# Mutating an antibody against lysine–tRNA ligase

An aspartate juts from a helix of the target, lysine–tRNA ligase, within reach of both chains of an antibody Fv. The target sequence may represent just one domain. All structures and binding effects described here come from computer prediction, not from experiment.

Target: MNRISVSSSNIRSIGYDPDSETLEIEFHSGGIYQYFGVPSNVYDALMSASSHGGFFAANVKDNYRWQKIL

Starting antibody: VH: EVQLLESGGGLVQPGGSLRLSCAASGFTFSKYEMSWVRQAPGKGLEWVSSITRRGRSTYYADSVKGRFTISRDNSKNTLYLQMNSLRAEDTAVYYCARFLLIYGIGITYMDVWGQGTTVTVSS VL: QAVLTQPASLSASPGASASLTCTLRSGISDPIGATYWYQQKPGSPPQYLLRYKSDSDKQQGSGVPSRFSGSKDASANAGILLISGLQSEDEADYYCMIFHKINYVFGGGTKLTVL

This is the structural model for those sequences.
Amino acid sequence: MNRISVSSSNIRSIGYDPDSETLEIEFHSGGIYQYFGVPSNVYDALMSASSHGGFFAANVKDNYRWQKIL
Amino acid sequence: EVQLLESGGGLVQPGGSLRLSCAASGFTFSKYEMSWVRQAPGKGLEWVSSITRRGRSTYYADSVKGRFTISRDNSKNTLYLQMNSLRAEDTAVYYCARFLLIYGIGITYMDVWGQGTTVTVSS
Amino acid sequence: QAVLTQPASLSASPGASASLTCTLRSGISDPIGATYWYQQKPGSPPQYLLRYKSDSDKQQGSGVPSRFSGSKDASANAGILLISGLQSEDEADYYCMIFHKINYVFGGGTKLTVL
Repeated sequence: MNRISVSSSNIRSIGYDPDSETLEIEFHSGGIYQYFGVPSNVYDALMSASSHGGFFAANVKDNYRWQKIL
Repeated sequence: EVQLLESGGGLVQPGGSLRLSCAASGFTFSKYEMSWVRQAPGKGLEWVSSITRRGRSTYYADSVKGRFTISRDNSKNTLYLQMNSLRAEDTAVYYCARFLLIYGIGITYMDVWGQGTTVTVSS
Repeated sequence: QAVLTQPASLSASPGASASLTCTLRSGISDPIGATYWYQQKPGSPPQYLLRYKSDSDKQQGSGVPSRFSGSKDASANAGILLISGLQSEDEADYYCMIFHKINYVFGGGTKLTVL
């Protein structure tokens, strides 16, 4: 999945596939995770947030099933 | 030419129901998230509801949650809004809008709007 | 409760600049993120102008003149639409939109008069 680099202490890049509703997060620590069933408004809000890491922790991390892909 | 055309507005009593339709043309409807945005007379814009391109997820403003249902039929290039338990504060022009996702830069905005259909809720 | 506030009206002369503010008031420590701007002329639906989150994270709408630009006043927790070189056709209602939590929130709009 194509990802966009973001300014964040924890997150390196973020990608989204609107057809599968899959959010993909690459962390600066090197891990890449996919979050499933993430509606597009959650992705839009994440990309618009003043803190990408803060939004992720509050609204994504524990709210969607996920897998680590790298 | 990309076009959105709303229909189904009208006068209805409080507690009544209406179904709005939005006919899309000039683009591949199934590739776009869609929304409804309303504007009360002399007032500002209020987002009402959105639906993902395949209809897997729907989301609503708190003011309409439980009363309104957004849906789409991609085979007919049509977006719908079922409005139940209508109240006077639902009186507005209802716009159908298309979201454009600029994937390479991760920006989403409402790039195409219809002309609107008017809903009036009064006794 | 989150409140997104715009001045109801603003007037400026042709050729001058107008600075339209969009202020987020909510709970403690709720910094405003990206601000989206829409223009609406009488009898017409809104049209997208631009998005601004930072100087490195901004986007101009297709065909939108460069005299429209965005900024942010962090101390006021506000997004700003700047319109320079005002023209008579800039007379319109201007709405800001943000995400608050996961919802789209519009401001009340500013009627810009060019006289």

Antibody residues are marked heavy or light and numbered sequentially along each chain. Each mutant is built on, and compared with, the best design so far: the incumbent.

## Heavy L101F

Problem: Does heavy L101F, in CDR-H3, affect binding?

Solution: It seems to: predicted binding improves greatly. Leucine rests against target P18, while phenylalanine also reaches target Y43. New hydrogen bonds join the heavy G106 backbone to target Y43 and heavy R54 to the target D19 backbone. A broad aromatic ring probably suits the neighbouring proline and tyrosine rings. This mutant becomes the incumbent.

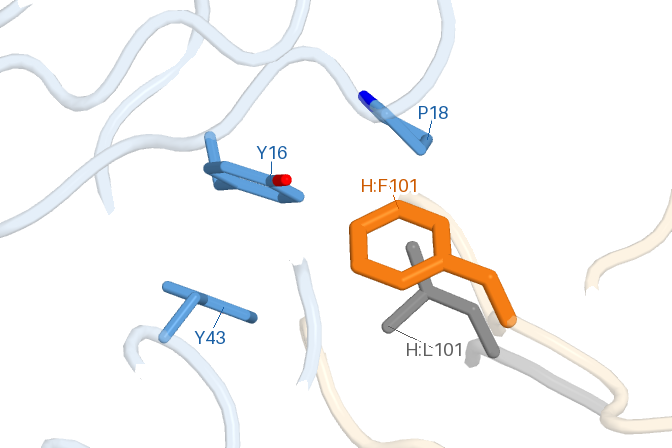
Heavy L101F beside target Y16, P18 and Y43, with the old side chain gray, the new one orange and target residues blue. Dashes in these pictures mark polar contacts in a single prediction; the text counts only contacts that most of the models share.

## Light R51Q

Problem: The framework mutation light R51Q would impair recognition of the target. True?

Solution: True, predicted recognition suffers severely. Arginine hydrogen-bonds to the backbone of target M47, which the shorter, neutral glutamine may not reach. The mutant cannot be placed reliably on the target, so its contacts are unknown.

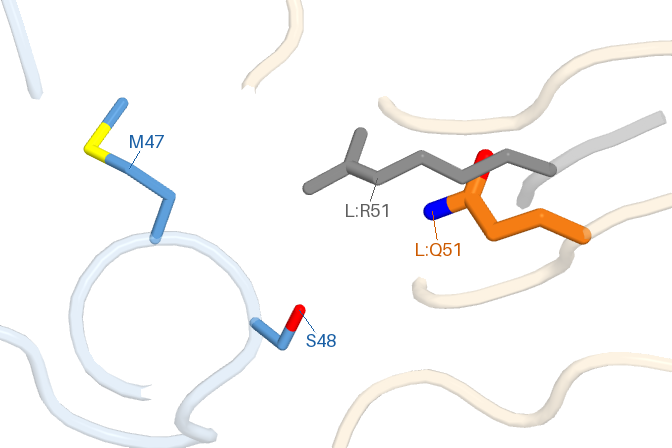
Light R51Q with target M47 and S48.

## Heavy R53N and Y59N, light F99N and K101F

Problem: Do heavy R53N and Y59N with light F99N and K101F make a weaker binder?

Solution: Yes, a far weaker one is predicted. In CDR-H2, heavy N53 gives up a salt bridge to target D19 and packing on P18, and heavy N59 loses the tyrosine's hold on target P39, S40 and N41. In CDR-L3, light N99 adds hydrogen bonds to target D44 and the N41 backbone but leaves S48. Light 101 only grazes the target with either side chain. The CDR-H2 losses plausibly dominate, though no mutation is isolated.

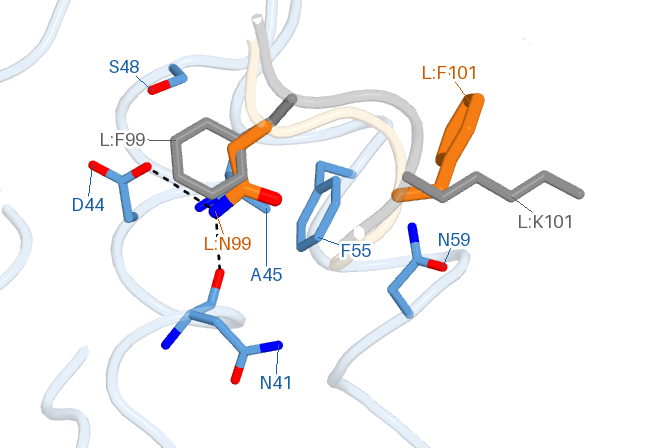
Light F99N and K101F with target N41, D44, A45, S48, F55 and N59.

## Light I102L

Problem: Does light I102L, in CDR-L3, make a better binder?

Solution: No, it is predicted to be worse. Both isomers lie against target V42 and F55 and hydrogen-bond through their backbone to target N41. These contacts do not explain the decline.

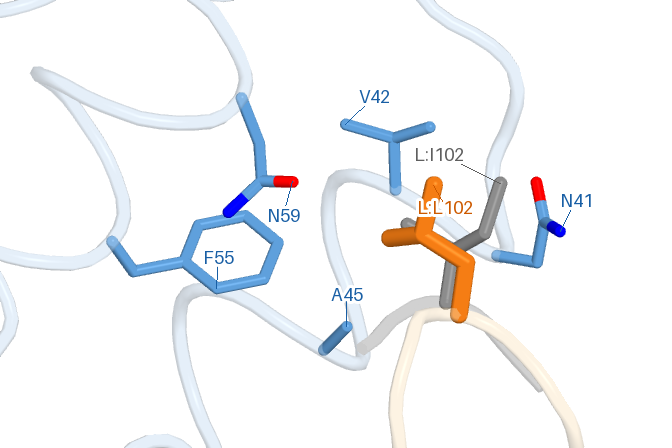
Light I102L with target N41, V42, A45, F55 and N59.

## Heavy Y109I

Problem: Is the heavy Y109I mutant worse at binding than the incumbent?

Solution: Yes, computed binding is much worse. Neither residue keeps a lasting contact with the target. The tyrosine might support the shape of CDR-H3 or the pairing of the chains, but that is conjecture.

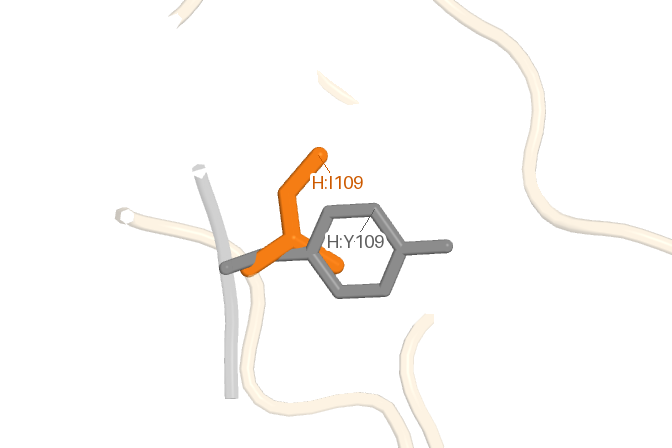
Heavy Y109I, with no target residue near enough to draw.

## Light D57F

Problem: Is light D57F, in CDR-L2, an upgrade?

Solution: No, a large predicted downgrade. Aspartate only brushes target M47, whereas phenylalanine presses against it. However, light R51 loses its bond to that residue's backbone, light K53 comes off target S48, and heavy R54 loses its bond to the target D19 backbone. The ring seems to disturb more than it adds.

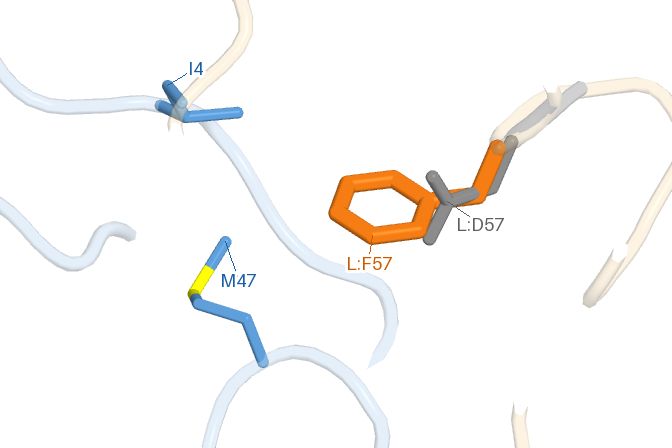
Light D57F with target I4 and M47.

## Light I102F

Problem: Decide whether light I102F affects binding.

Solution: Apparently so: modelled binding weakens. Phenylalanine keeps the isoleucine's contacts and adds target A45 and N59. Meanwhile, heavy S57 loses its hydrogen bond to target E21, and light Y104 its packing on target N41. The extra bulk may nudge the antibody out of position.

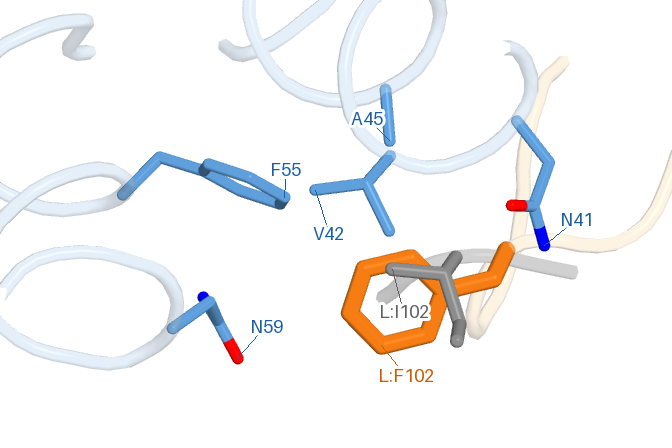
Light I102F with target N41, V42, A45, F55 and N59.

## Light K53A

Problem: Light K53A, in CDR-L2, would impair recognition. True?

Solution: True, and the expected loss is large. Lysine hydrogen-bonds to target H52 and the backbones of target M47 and A49, and lies against S48. Alanine holds no stable contact, presumably because it lacks both the reach and the hydrogen-bond-donating tip.

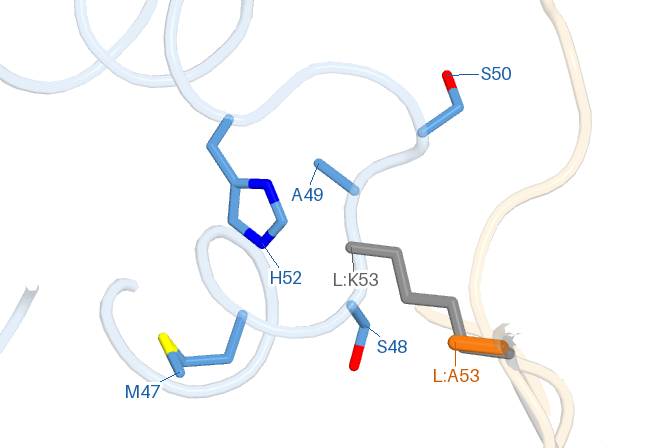
Light K53A with target M47, S48, A49, S50 and H52.

## Heavy R54Y and G106L, light K101M and I102M

Problem: Do heavy R54Y and G106L with light K101M and I102M weaken the binder?

Solution: Yes, predicted binding is much weaker. Heavy Y54 bonds to the side chain of target D19 instead of its backbone, and heavy L106 adds packing on target R3 and I4. Light M101 loses a glancing contact, while light M102 adds target N59. Despite other gains, including a salt bridge from heavy K31 to target D19, heavy T52 loses its packing and heavy S57 its hydrogen bond with target E21, and light K53 leaves target S48. Those losses may matter, but no single mutation can be blamed.

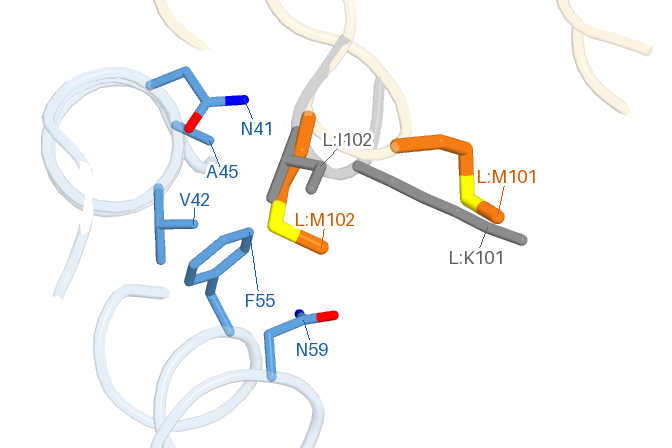
Light I102M and K101M with target N41, V42, A45, F55 and N59.

## Light F99L

Problem: Does light F99L make a better binder?

Solution: Yes, according to the prediction. Leucine covers target D44, A45 and S48 just as phenylalanine does, and light Y104 gains a hydrogen bond to target D44. A smaller hydrophobic side chain may let CDR-L3 settle more comfortably against the helix. Light F99L joins heavy L101F in the incumbent.

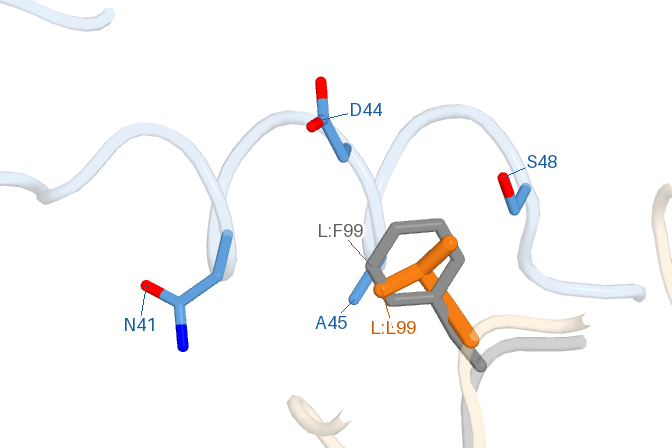
Light F99L with target N41, D44, A45 and S48.

## Heavy R53W, R56G and I105R, light I102L

Problem: Is the mutant with heavy R53W, R56G and I105R plus light I102L worse than the incumbent?

Solution: Yes, it is computed to bind far worse. In the incumbent, heavy R53 forms a salt bridge with target D19, heavy R56 and I105 merely skim the target, and light I102 meets target V42 and F55. No dependable binding arrangement emerges for the mutant. Tryptophan cannot form the salt bridge, which is one possible cause among several.

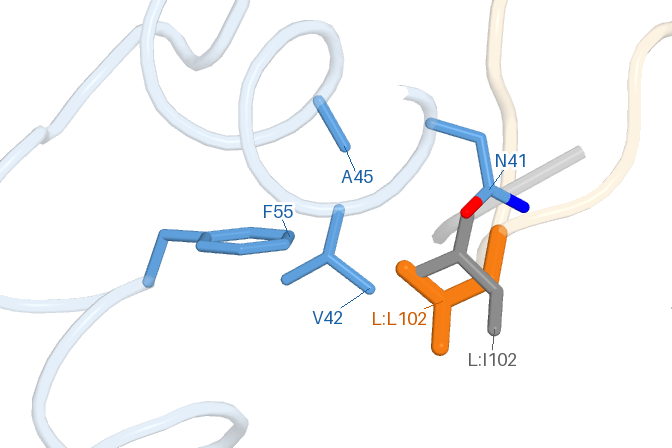
Light I102L with target N41, V42, A45 and F55.

## Heavy F101S

Problem: Is heavy F101S an upgrade?

Solution: No, a steep downgrade in predicted binding. The incumbent's phenylalanine spans target Y16, P18 and Y43. Small, polar serine holds none of them, and the bond from heavy G106 to target Y43 also disappears. Together with the leucine result, this suggests that the patch rewards a large nonpolar surface.

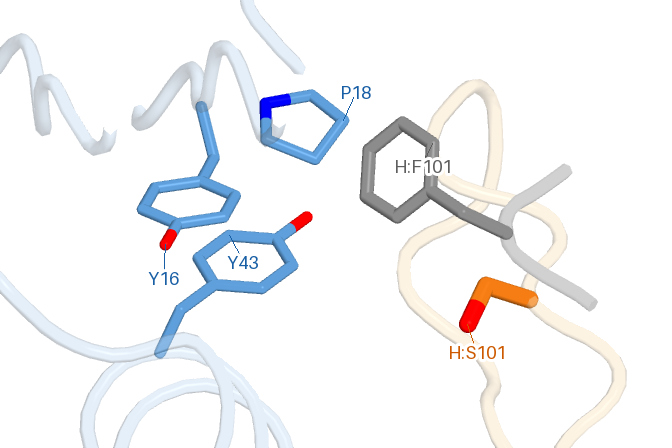
Heavy F101S with target Y16, P18 and Y43.

## Light I102H

Problem: Say whether light I102H affects binding.

Solution: It seems to: predicted binding weakens sharply. Histidine retains the contacts with target N41, V42 and F55 and adds N59, so no missing contact accounts for the result. Its polar ring may be poorly suited to hydrophobic target V42 and F55.

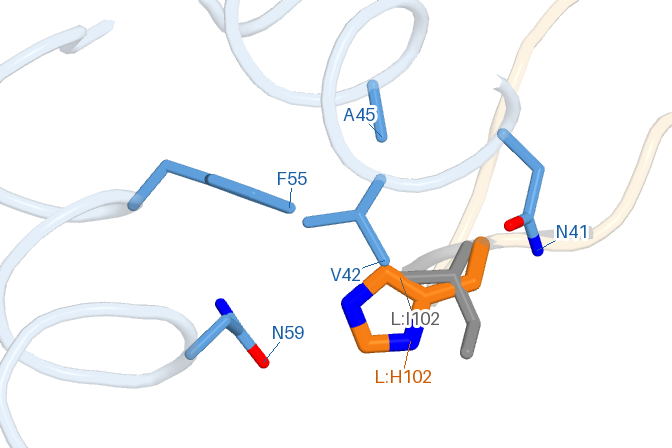
Light I102H with target N41, V42, A45, F55 and N59.

## Heavy R53S, S57N and F101R, light Y104Q

Problem: Heavy R53S, S57N and F101R with light Y104Q would impair recognition. True?

Solution: True, modelled recognition is badly impaired. The antibody sits differently, with heavy R101 meeting target G37 and P39 instead of the aromatic patch. Heavy S53 loses the salt bridge to target D19, heavy N57 the hydrogen bond to target E21, and light Q104 the one to target D44. Removing several anchors together probably causes the shift, and their effects cannot be separated.

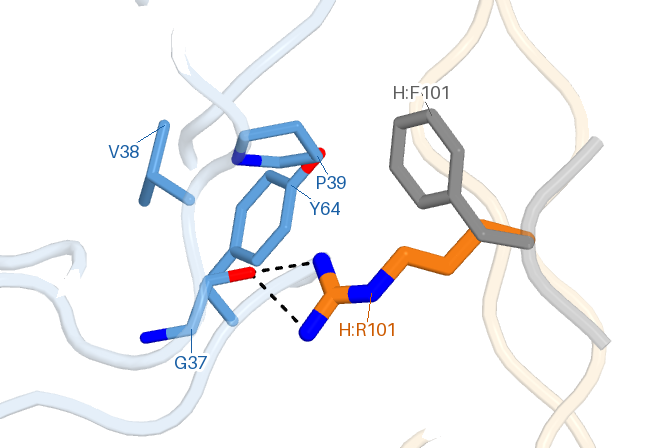
Heavy F101R with target G37, V38, P39 and Y64, the old binder laid onto the new pose.

## Heavy G104S and T108Y, light D30E and I102L

Problem: Do heavy G104S and T108Y with light D30E and I102L make a weaker binder?

Solution: No, a stronger one is predicted. Heavy Y108 trades threonine's hydrogen bond to target D44 for broader packing across target S40, Y43 and D44. Heavy S104 still only grazes target I4, light E30 still lacks a steady contact, and light L102 keeps the isoleucine's partners. Elsewhere, light Y36 gains a hydrogen bond to target D44, light P31 meets target S50, and heavy R56 meets target E21.

The tyrosine is a tempting explanation, but it is never tested alone. Light I102L by itself lowered predicted binding in an earlier incumbent, so it may just be riding along. All four mutations are kept.

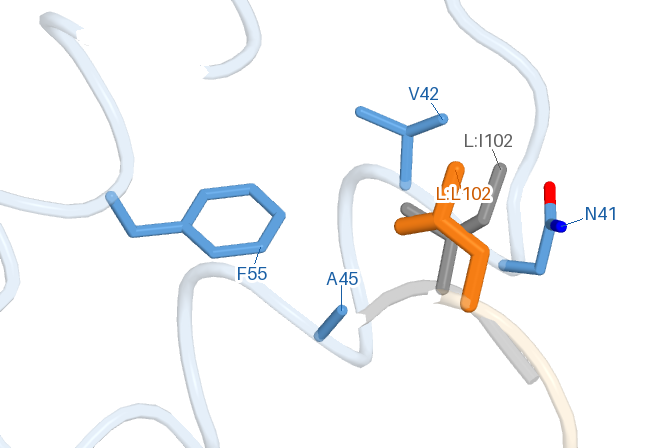
Light I102L with target N41, V42, A45 and F55.

## What this target wants

The best design carries heavy L101F, G104S and T108Y with light D30E, F99L and I102L. It is predicted to bind far better than the starting antibody, through a confidently modelled interface.

Final antibody: VH: EVQLLESGGGLVQPGGSLRLSCAASGFTFSKYEMSWVRQAPGKGLEWVSSITRRGRSTYYADSVKGRFTISRDNSKNTLYLQMNSLRAEDTAVYYCARFLFIYSIGIYYMDVWGQGTTVTVSS VL: QAVLTQPASLSASPGASASLTCTLRSGISEPIGATYWYQQKPGSPPQYLLRYKSDSDKQQGSGVPSRFSGSKDASANAGILLISGLQSEDEADYYCMILHKLNYVFGGGTKLTVL

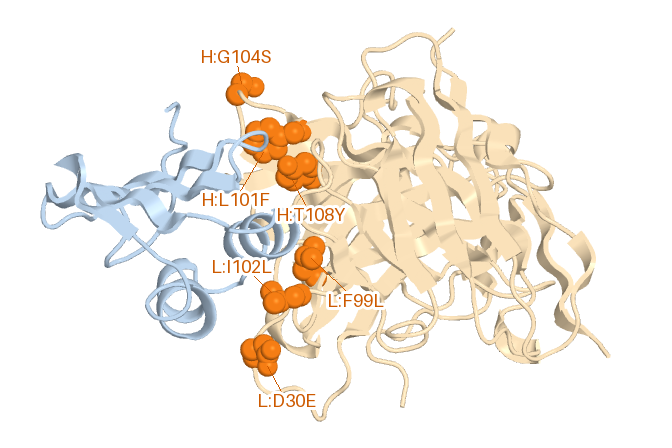
The final complex, with the target pale blue, the binder pale orange and side chains that differ from the start as orange spheres.

On the heavy chain, the predictions favor an aromatic ring at 101, facing target Y16, P18 and Y43, and tyrosine over isoleucine at 109. Less certainly, since the evidence comes from combined mutations, they favor heavy Y108 against the helix and keeping heavy R53, S57 and Y59 for polar contacts with target D19, E21, S40 and N41.

On the light chain, they favor the long, positively charged donors R51 and K53 near the target backbone at M47 and A49. Leucine is preferred to phenylalanine at light 99, while light Y36 and Y104 supply hydrogen bonds to target D44. Light 102 fares best as an aliphatic residue against target V42 and F55, with isoleucine ahead in every single-mutation comparison.

The predictions argue against shortening light R51 or K53, putting a small polar residue at heavy 101, and placing rings at light 57 or 102, even when those rings add contacts.